# Substitutions in an antibody against a bacterial 4Fe-4S ferredoxin

The target is a bacterial 4Fe-4S ferredoxin, a small iron-sulfur protein of a family known for electron transfer.

Target sequence: MTKQKPKGTRKKKCIVEINREWCKGCGICIAFCPKGALTGGDDDKACWSPENCICCGACELRCPDMAIEVKQE

The site spans K24 to K45, plus L61 and R62, and includes helices, strands and loops. The binder is an antibody Fv with a heavy chain (HC) and a light chain (LC).

Starting sequences: VH: QVQLVQSGAEVKKPGSSVKVSCKASGGTSRYYAISWVRQAPGQGLEWMGGILPSFGLTNYAQKFQGRVTITADESTSTAYMELSSLRSEDTAVYYCARLDLYGGRLAFDYWGRGTLVTVSS VL: DIQMTQSPSTLSASVGDRVTITCRASEGIYNYLAWYQQKPGKAPKLLIYKASNLHSGVPSRFSGSRSGTEFTLTISSLQPDDFATYYCQQLHTSLTTFGGGTKVEIK

Structure prediction before any mutation:
Amino acid sequence: MTKQKPKGTRKKKCIVEINREWCKGCGICIAFCPKGALTGGDDDKACWSPENCICCGACELRCPDMAIEVKQE
Amino acid sequence: QVQLVQSGAEVKKPGSSVKVSCKASGGTSRYYAISWVRQAPGQGLEWMGGILPSFGLTNYAQKFQGRVTITADESTSTAYMELSSLRSEDTAVYYCARLDLYGGRLAFDYWGRGTLVTVSS
Amino acid sequence: DIQMTQSPSTLSASVGDRVTITCRASEGIYNYLAWYQQKPGKAPKLLIYKASNLHSGVPSRFSGSRSGTEFTLTISSLQPDDFATYYCQQLHTSLTTFGGGTKVEIK
Repeated sequence: MTKQKPKGTRKKKCIVEINREWCKGCGICIAFCPKGALTGGDDDKACWSPENCICCGACELRCPDMAIEVKQE
Repeated sequence: QVQLVQSGAEVKKPGSSVKVSCKASGGTSRYYAISWVRQAPGQGLEWMGGILPSFGLTNYAQKFQGRVTITADESTSTAYMELSSLRSEDTAVYYCARLDLYGGRLAFDYWGRGTLVTVSS
Repeated sequence: DIQMTQSPSTLSASVGDRVTITCRASEGIYNYLAWYQQKPGKAPKLLIYKASNLHSGVPSRFSGSRSGTEFTLTISSLQPDDFATYYCQQLHTSLTTFGGGTKVEIK
């Protein structure tokens, strides 16, 4: 059974979590997010903005520190 | 040290395509990322897009989306930028530059010498 | 996209002058800003990364600073080799952008 979304529902939804203890601040996810949804923060580590995110999962798959998890909602 | 060697100057007609190469040599980090920046005569720097070849990751400036294709051949350490549907406004020097990712510096630390592409009838 | 507004567009100065170039971001970018020097017919050269860190081999007369969204490149005592065009660049997002440039000319 397919899930019908109400009018005004956001596009594809997910939660992107960055484990700040594991992240070493390499900047790959920041530099190559196709929608600019990951930005550099005060601690040189990635910060996620849900507004532009398309939930593609590239950041999770390619993080060398395994610090990013993309959770589908 | 890191050197970025670009292909030579090109003269193209409107409507055609150009493909510029950028070969990286010398000491490299575990991952290299190559970006493309152009500069029209008397104008400023304009970022076009970039590639991280080991992961197959590309990104493009919105202005060039649909006209630019950036690829890489890891076996030769060479990146390519192809710009299609050329117009006279595309006359520029095209640079490749390395994006320094390690240490979180995020800057273009090495640049090629540039490739002049002239688009004229 | 994040807009980088660079000023002045042209600056005339003499050897020995203190030169200040400003770059303002349209939104917060923390310290993710680089400065480049470009001479005619040459590729840009990295001067400063992360707003204030001097790139290896760059003379100490160059410095960078940040106040909020305003970034400043300073040359403490201009040398003949410093007549060039200077660009800022934000790298806060993957959609990086350059300022319009500042040409430093001999007075």

Numbering is sequential along each chain, and residues without a chain label belong to the target. Each round modifies the incumbent, the best design so far. All structures and binding outcomes are computed, and none has been tested experimentally.

## Round 1: HC F to R at position 55, LC Y to W at position 30

Under these substitutions, the predicted interface becomes weaker. CDR-H2 trades a ring for a charge, and CDR-L1 gains a larger ring. Neither the start nor the variant docks reliably, so contacts offer no explanation.

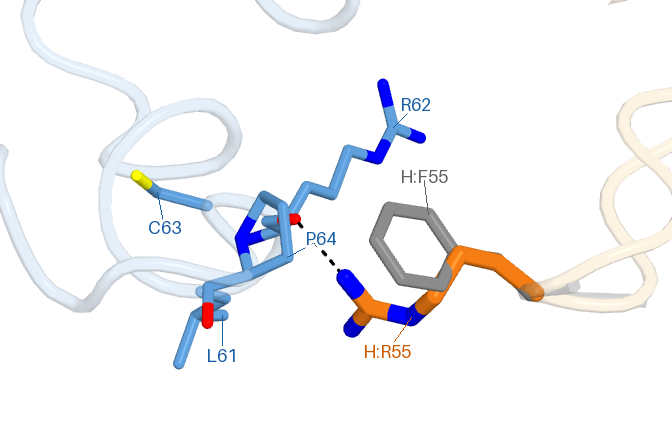
HC F to R at position 55 near L61 to P64, old binder overlaid on the new pose, with the old side chain gray, the new orange and target residues blue. Throughout, dashed lines are the polar contacts of just the one model drawn; some don't hold up in repeat predictions, and the text doesn't count them.

## Round 2: HC L to S at position 57, LC S to K at position 94

Benchmarked against the incumbent, this variant ranks lower for predicted binding. CDR-H2 loses hydrophobic surface and CDR-L3 gains a long, charged side chain, but the pose remains uncertain.

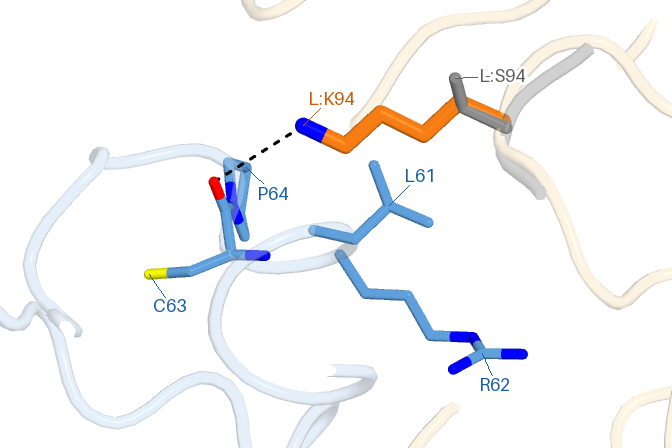
LC S to K at position 94 near L61 to P64, old binder overlaid on the new pose.

## Round 3: HC L to N at position 99, LC H to Y at position 92

The computed verdict is an impaired binder. An amide enters CDR-H3 and a phenol enters CDR-L3, again without a dependable pose.

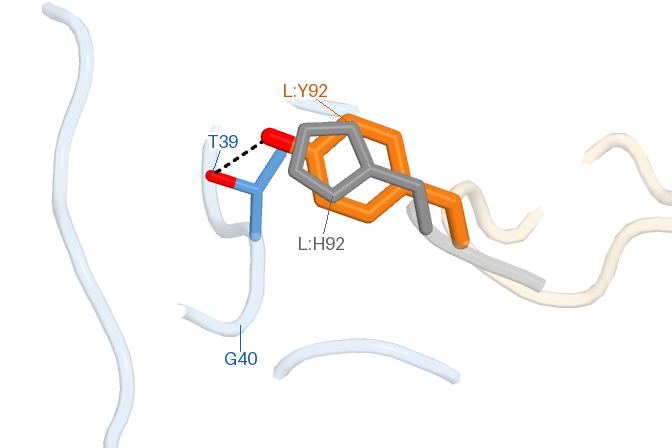
LC H to Y at position 92, with T39 and G40.

## Round 4: HC G to N at position 50

With this substitution, the modeled interface weakens. Asparagine adds bulk and restricts the backbone at the base of CDR-H2, though no reliable contacts show whether either matters.

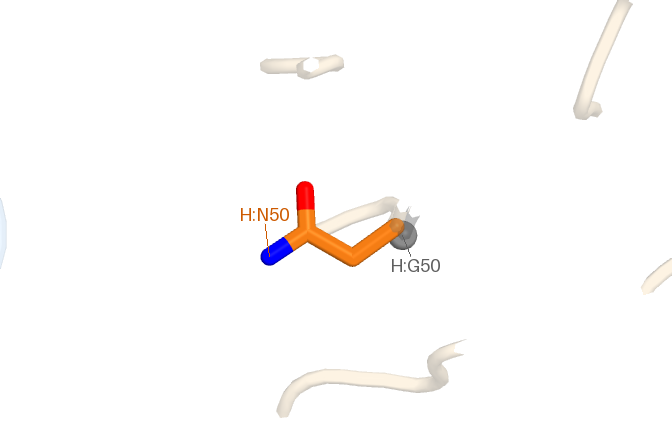
HC G to N at position 50, old binder overlaid on the new pose, with no target residue close enough to draw.

## Round 5: HC L to G at position 52, LC Y to N at position 32

This variant ranks below the incumbent for predicted binding. CDR-H2 and CDR-L1 both give up potential packing surface, and the docking stays unresolved.

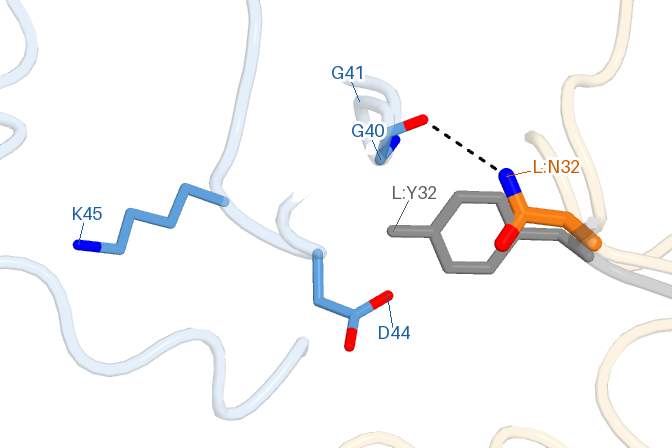
LC Y to N at position 32, with G40, G41, D44 and K45.

## Round 6: HC F to R at position 55

Taken alone, this substitution yields a predicted impairment. Arginine is therefore unfavorable here in the starting background, although the uncertain pose hides why.

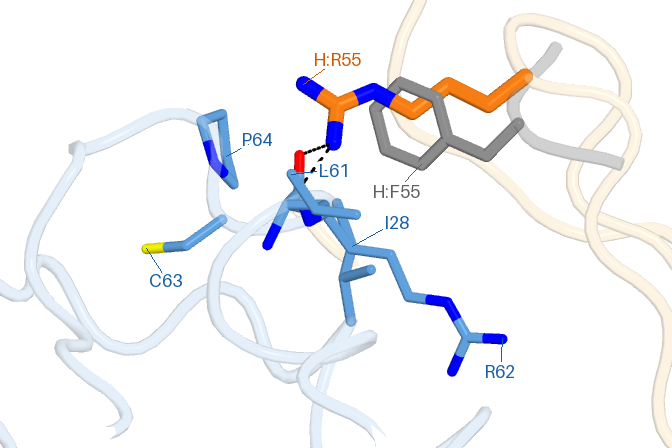
HC F to R at position 55, with I28 and L61 to P64.

## Round 7: LC Y to G at position 32, LC S to I at position 94

Under this pair, the interface is expected to weaken. CDR-L1 loses a ring and CDR-L3 gains a branched side chain, with no trustworthy pose to interpret.

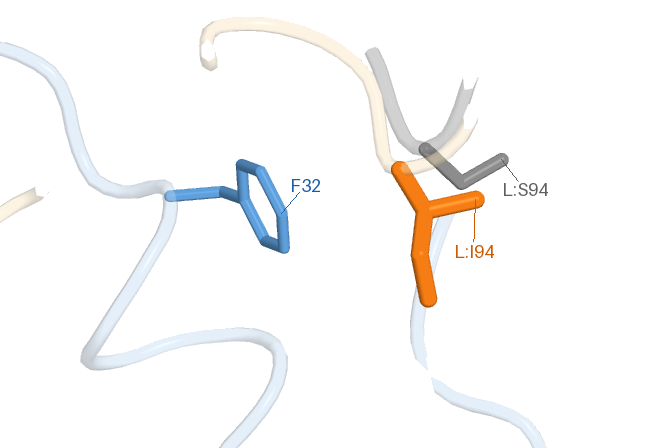
LC S to I at position 94 near F32, old binder overlaid on the new pose.

## Round 8: LC H to W at position 92, LC S to G at position 94

Against the incumbent, this variant ranks higher for predicted binding and replaces it. A defined pose emerges, anchored by CDR-L3. LC W92 packs against T39 and G40 and hydrogen bonds to the G40 backbone, including through its own main chain. LC G94 forms a backbone hydrogen bond with I30.

A target glycine leaves its backbone accessible to a broad ring, while a binder glycine may let the loop approach closely. Both are plausible contributions, but neither substitution is tested alone.

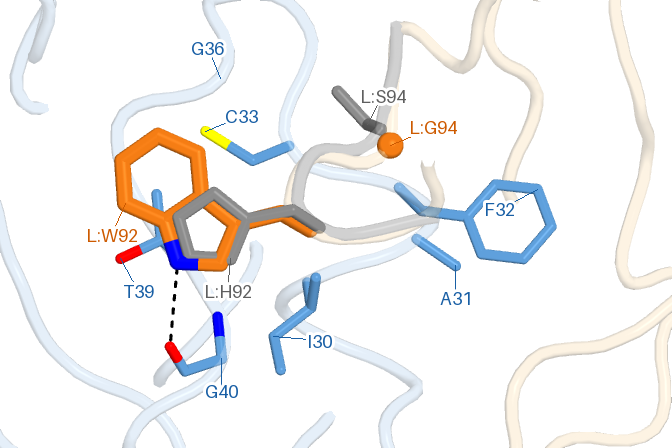
LC H to W at position 92 and S to G at position 94, with I30 to C33, G36, T39 and G40.

## Round 9: HC L to F at position 57, HC T to V at position 58

The computed verdict is an improved binder, and both substitutions carry forward. In CDR-H2, HC L57 lies against F32 and R62; phenylalanine keeps both and reaches I28, probably covering more of this hydrophobic patch. Meanwhile, HC F55 loses its packing with I28, R62 and P64. HC position 58 only grazes F32 with either side chain.

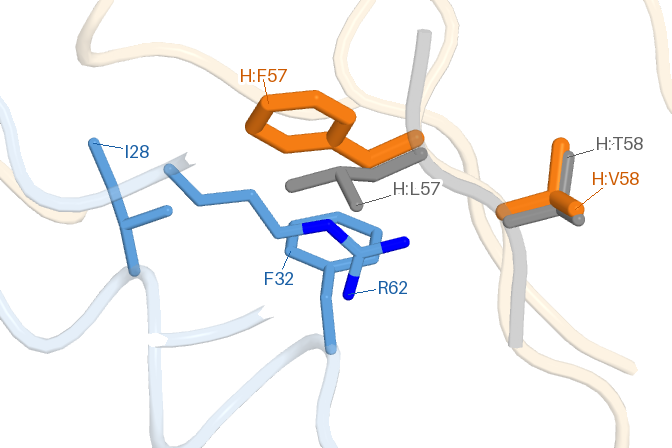
HC L to F at position 57 and T to V at position 58, with I28, F32 and R62.

## Round 10: HC Y to L at position 31, HC V to S at position 58, HC L to V at position 101, LC Y to S at position 30

With these substitutions, the predicted interface becomes far weaker, and the pose loses definition. In the incumbent, HC Y31 rests on I28, HC L101 on G27 and I28, and LC Y30 on G41 and D42, while HC V58 skims F32. Every replacement is smaller, suggesting a cumulative loss of packing, but individual costs are unknown.

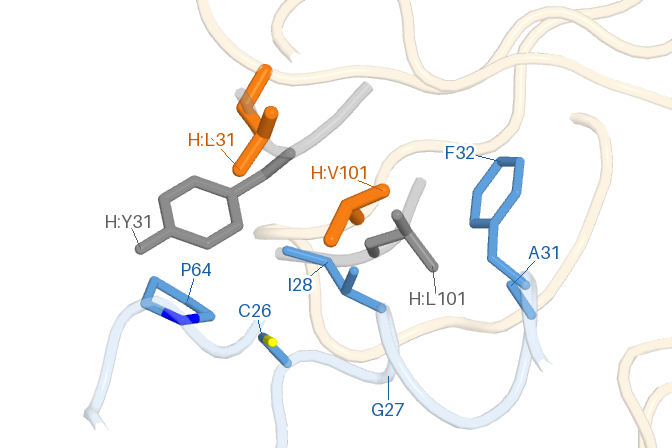
HC L to V at position 101 and Y to L at position 31, with C26 to I28, A31, F32 and P64.

## Round 11: HC V to T at position 58

This reversion outranks the incumbent for predicted binding and is kept. The faint contact with F32 is unchanged, so contacts do not explain the gain; threonine's hydroxyl may simply suit the surroundings better. The design now differs from that of round 8 only by HC F57, which isolates phenylalanine as beneficial.

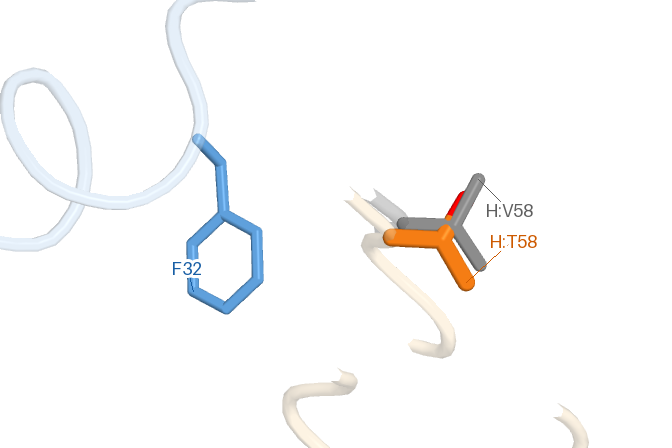
HC V to T at position 58, with F32.

## Round 12: HC F to R at position 55, HC R to Y at position 105

The computed verdict is a severely impaired binder. Neither original residue, in CDR-H2 or CDR-H3, touches the target consistently, yet the variant no longer docks reliably. Lost side-chain contacts cannot account for this.

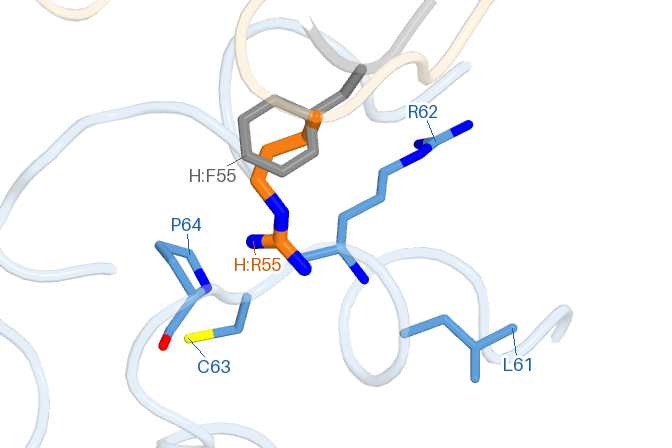
HC F to R at position 55, with L61 to P64.

## Round 13: HC L to F at position 52, HC L to F at position 101

Under these substitutions, the modeled interface becomes much weaker. HC F52 retains leucine's contacts with I28 and F32. In CDR-H3, HC F101 packs against G27, I28, A31 and F32, which leucine only brushes in this incumbent, while HC Y31 loses contact with C26. Two rigid rings may crowd the same patch, so closer contact need not mean better fit.

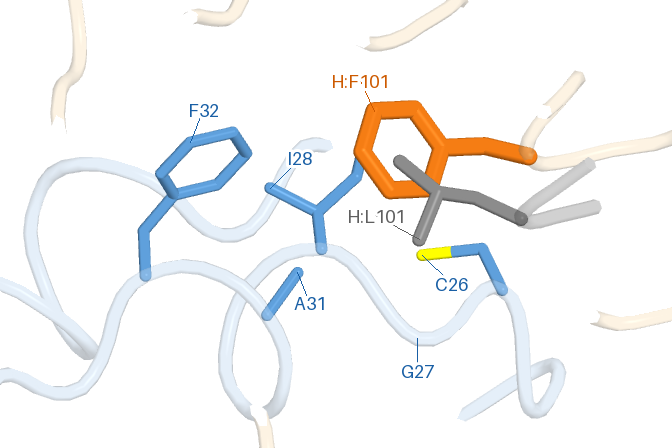
HC L to F at position 101, with C26 to I28, A31 and F32.

## Round 14: HC F to L at position 57, HC G to Y at position 103, LC W to Y at position 92, LC G to S at position 94

Benchmarked against the incumbent, this variant ranks far lower for predicted binding, and its pose is unreliable. It removes HC F57 from I28, F32 and R62, LC W92 from T39 and G40, and the LC glycine bonded to I30. It also adds bulk at HC position 103, which has no steady contact in the incumbent. Disrupting both chains' footholds probably explains the drop.

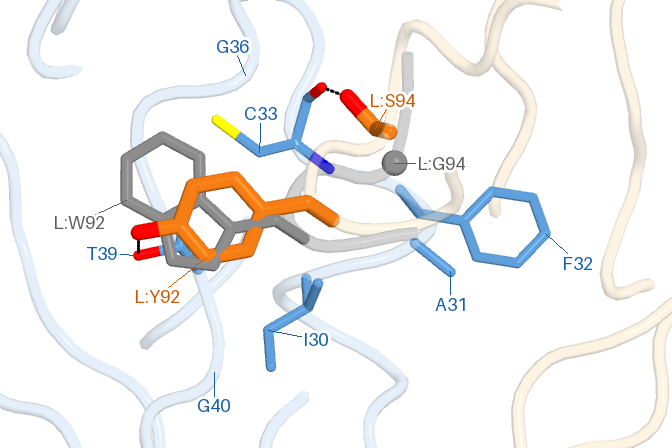
LC W to Y at position 92 and G to S at position 94, with I30 to C33, G36, T39 and G40.

## Round 15: HC R to S at position 30, HC F to R at position 55, HC D to R at position 100, LC H to Q at position 55

The computed verdict is an improved binder, and all four substitutions carry forward. None of these positions has a steady contact beforehand, and afterward only HC R55 lightly touches L61 and R62. Elsewhere, HC Y102 gains packing with K24 and G25 and a backbone hydrogen bond with C26, while HC Y31 leaves C26.

The benefit may come indirectly from resettling CDR-H3. No single substitution earns the credit, least of all HC R55, given its earlier showings.

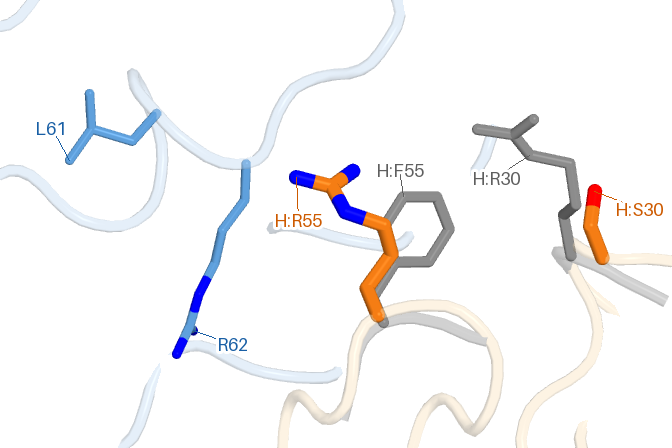
HC F to R at position 55 and R to S at position 30, with L61 and R62.

## Round 16: LC T to Y at position 96

With this substitution, the predicted interface is about as strong as before, and the incumbent stays. Tyrosine just reaches A31 from CDR-L3, where threonine makes no steady contact, and LC T93 gains packing with G36. However, HC A33 leaves F32 and HC Y102 loses its bond to C26, so the changes may cancel.

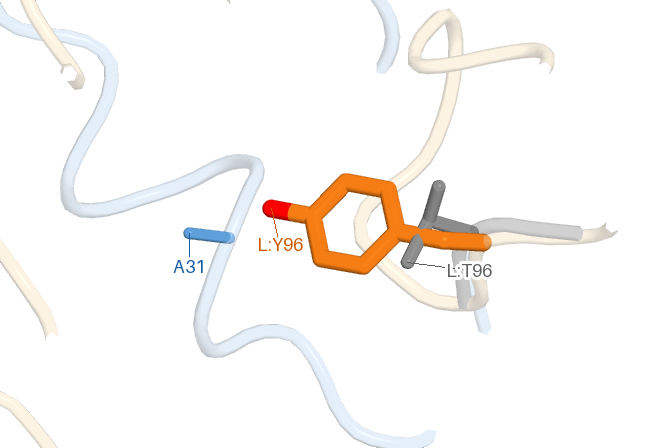
LC T to Y at position 96, with A31.

## Round 17: HC R to Y at position 105, LC Y to N at position 32

This variant ranks level with the incumbent for predicted binding and is not kept. LC Y32 packs on G40 and G41 and hydrogen bonds to the G41 backbone; the shorter asparagine packs and bonds only at G40. HC position 105 makes no steady contact either way. HC L101 gains C26 and LC T93 gains G36, perhaps offsetting the loss of G25 contacts from HC Y102 and HC G103.

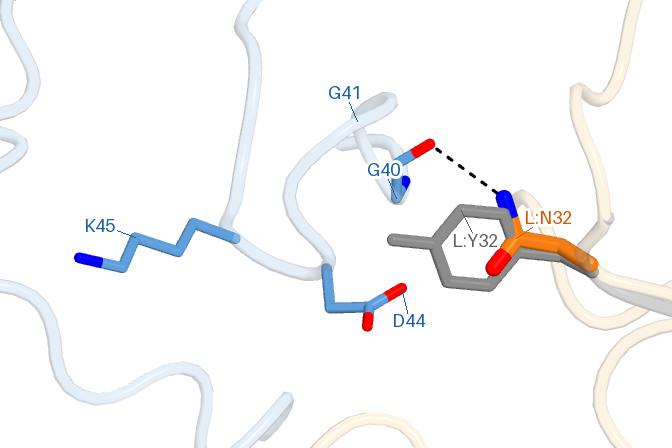
LC Y to N at position 32, with G40, G41, D44 and K45.

## Round 18: HC R to Y at position 105, LC T to Y at position 96

The computed verdict is an improved binder, which becomes the incumbent. LC Y96 again grazes A31, and HC Y105 has no steady target contact. HC A33 loses F32, while HC Y102 loses K24 and its hydrogen bond to C26, so contacts do not explain the gain. Because LC Y96 alone is neutral, HC Y105 appears to help in this setting, perhaps by supporting the loops.

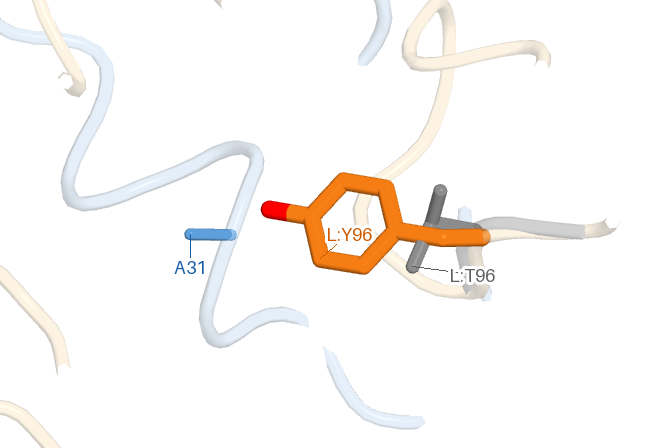
LC T to Y at position 96, with A31.

## What the target wants from a binder

The round 18 design is the best overall, with a confidently modeled interface and far better predicted binding than the start.

Final sequences: VH: QVQLVQSGAEVKKPGSSVKVSCKASGGTSSYYAISWVRQAPGQGLEWMGGILPSRGFTNYAQKFQGRVTITADESTSTAYMELSSLRSEDTAVYYCARLRLYGGYLAFDYWGRGTLVTVSS VL: DIQMTQSPSTLSASVGDRVTITCRASEGIYNYLAWYQQKPGKAPKLLIYKASNLQSGVPSRFSGSRSGTEFTLTISSLQPDDFATYYCQQLWTGLYTFGGGTKVEIK

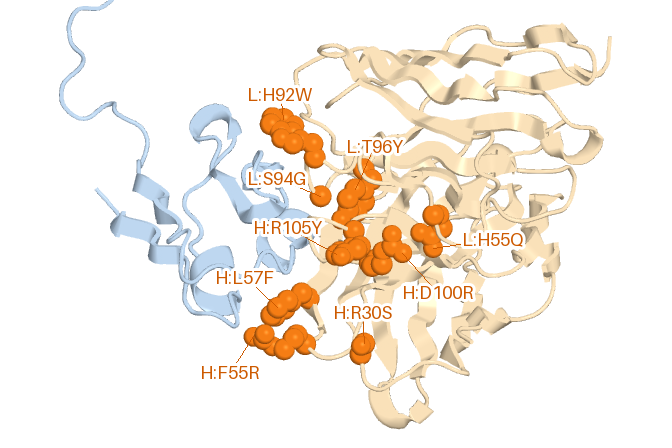
The final complex, with the target pale blue, the binder pale orange and side chains that differ from the start as orange spheres.

The predictions favor hydrophobic cover for I28 and F32, supplied by leucine at HC position 52 and phenylalanine at HC position 57, which also reaches R62. Threonine is preferred to valine at HC position 58.

They also favor aromatic rings along T39 to D42, from LC W92, LC Y30 and LC Y32, with tryptophan and tyrosine hydrogen bonding to the G40 and G41 backbones. Other backbone bonds join LC G94 to I30, HC G103 to G25, and the polar HC N59 to A31 and C33. HC Y102 packs on C26, and LC T93 and LC L95 cover the K35 and G36 loop. LC K50 provides a positive charge for a salt bridge with D44, although no round tests it.

The models argue against enlarging HC positions 52 and 101 together, shrinking several packing residues at once, or replacing the LC W92 and LC G94 pair. Substitutions with little direct contact, such as HC R55 and HC Y105, appear in both gains and losses and should not be expected to transfer between backgrounds.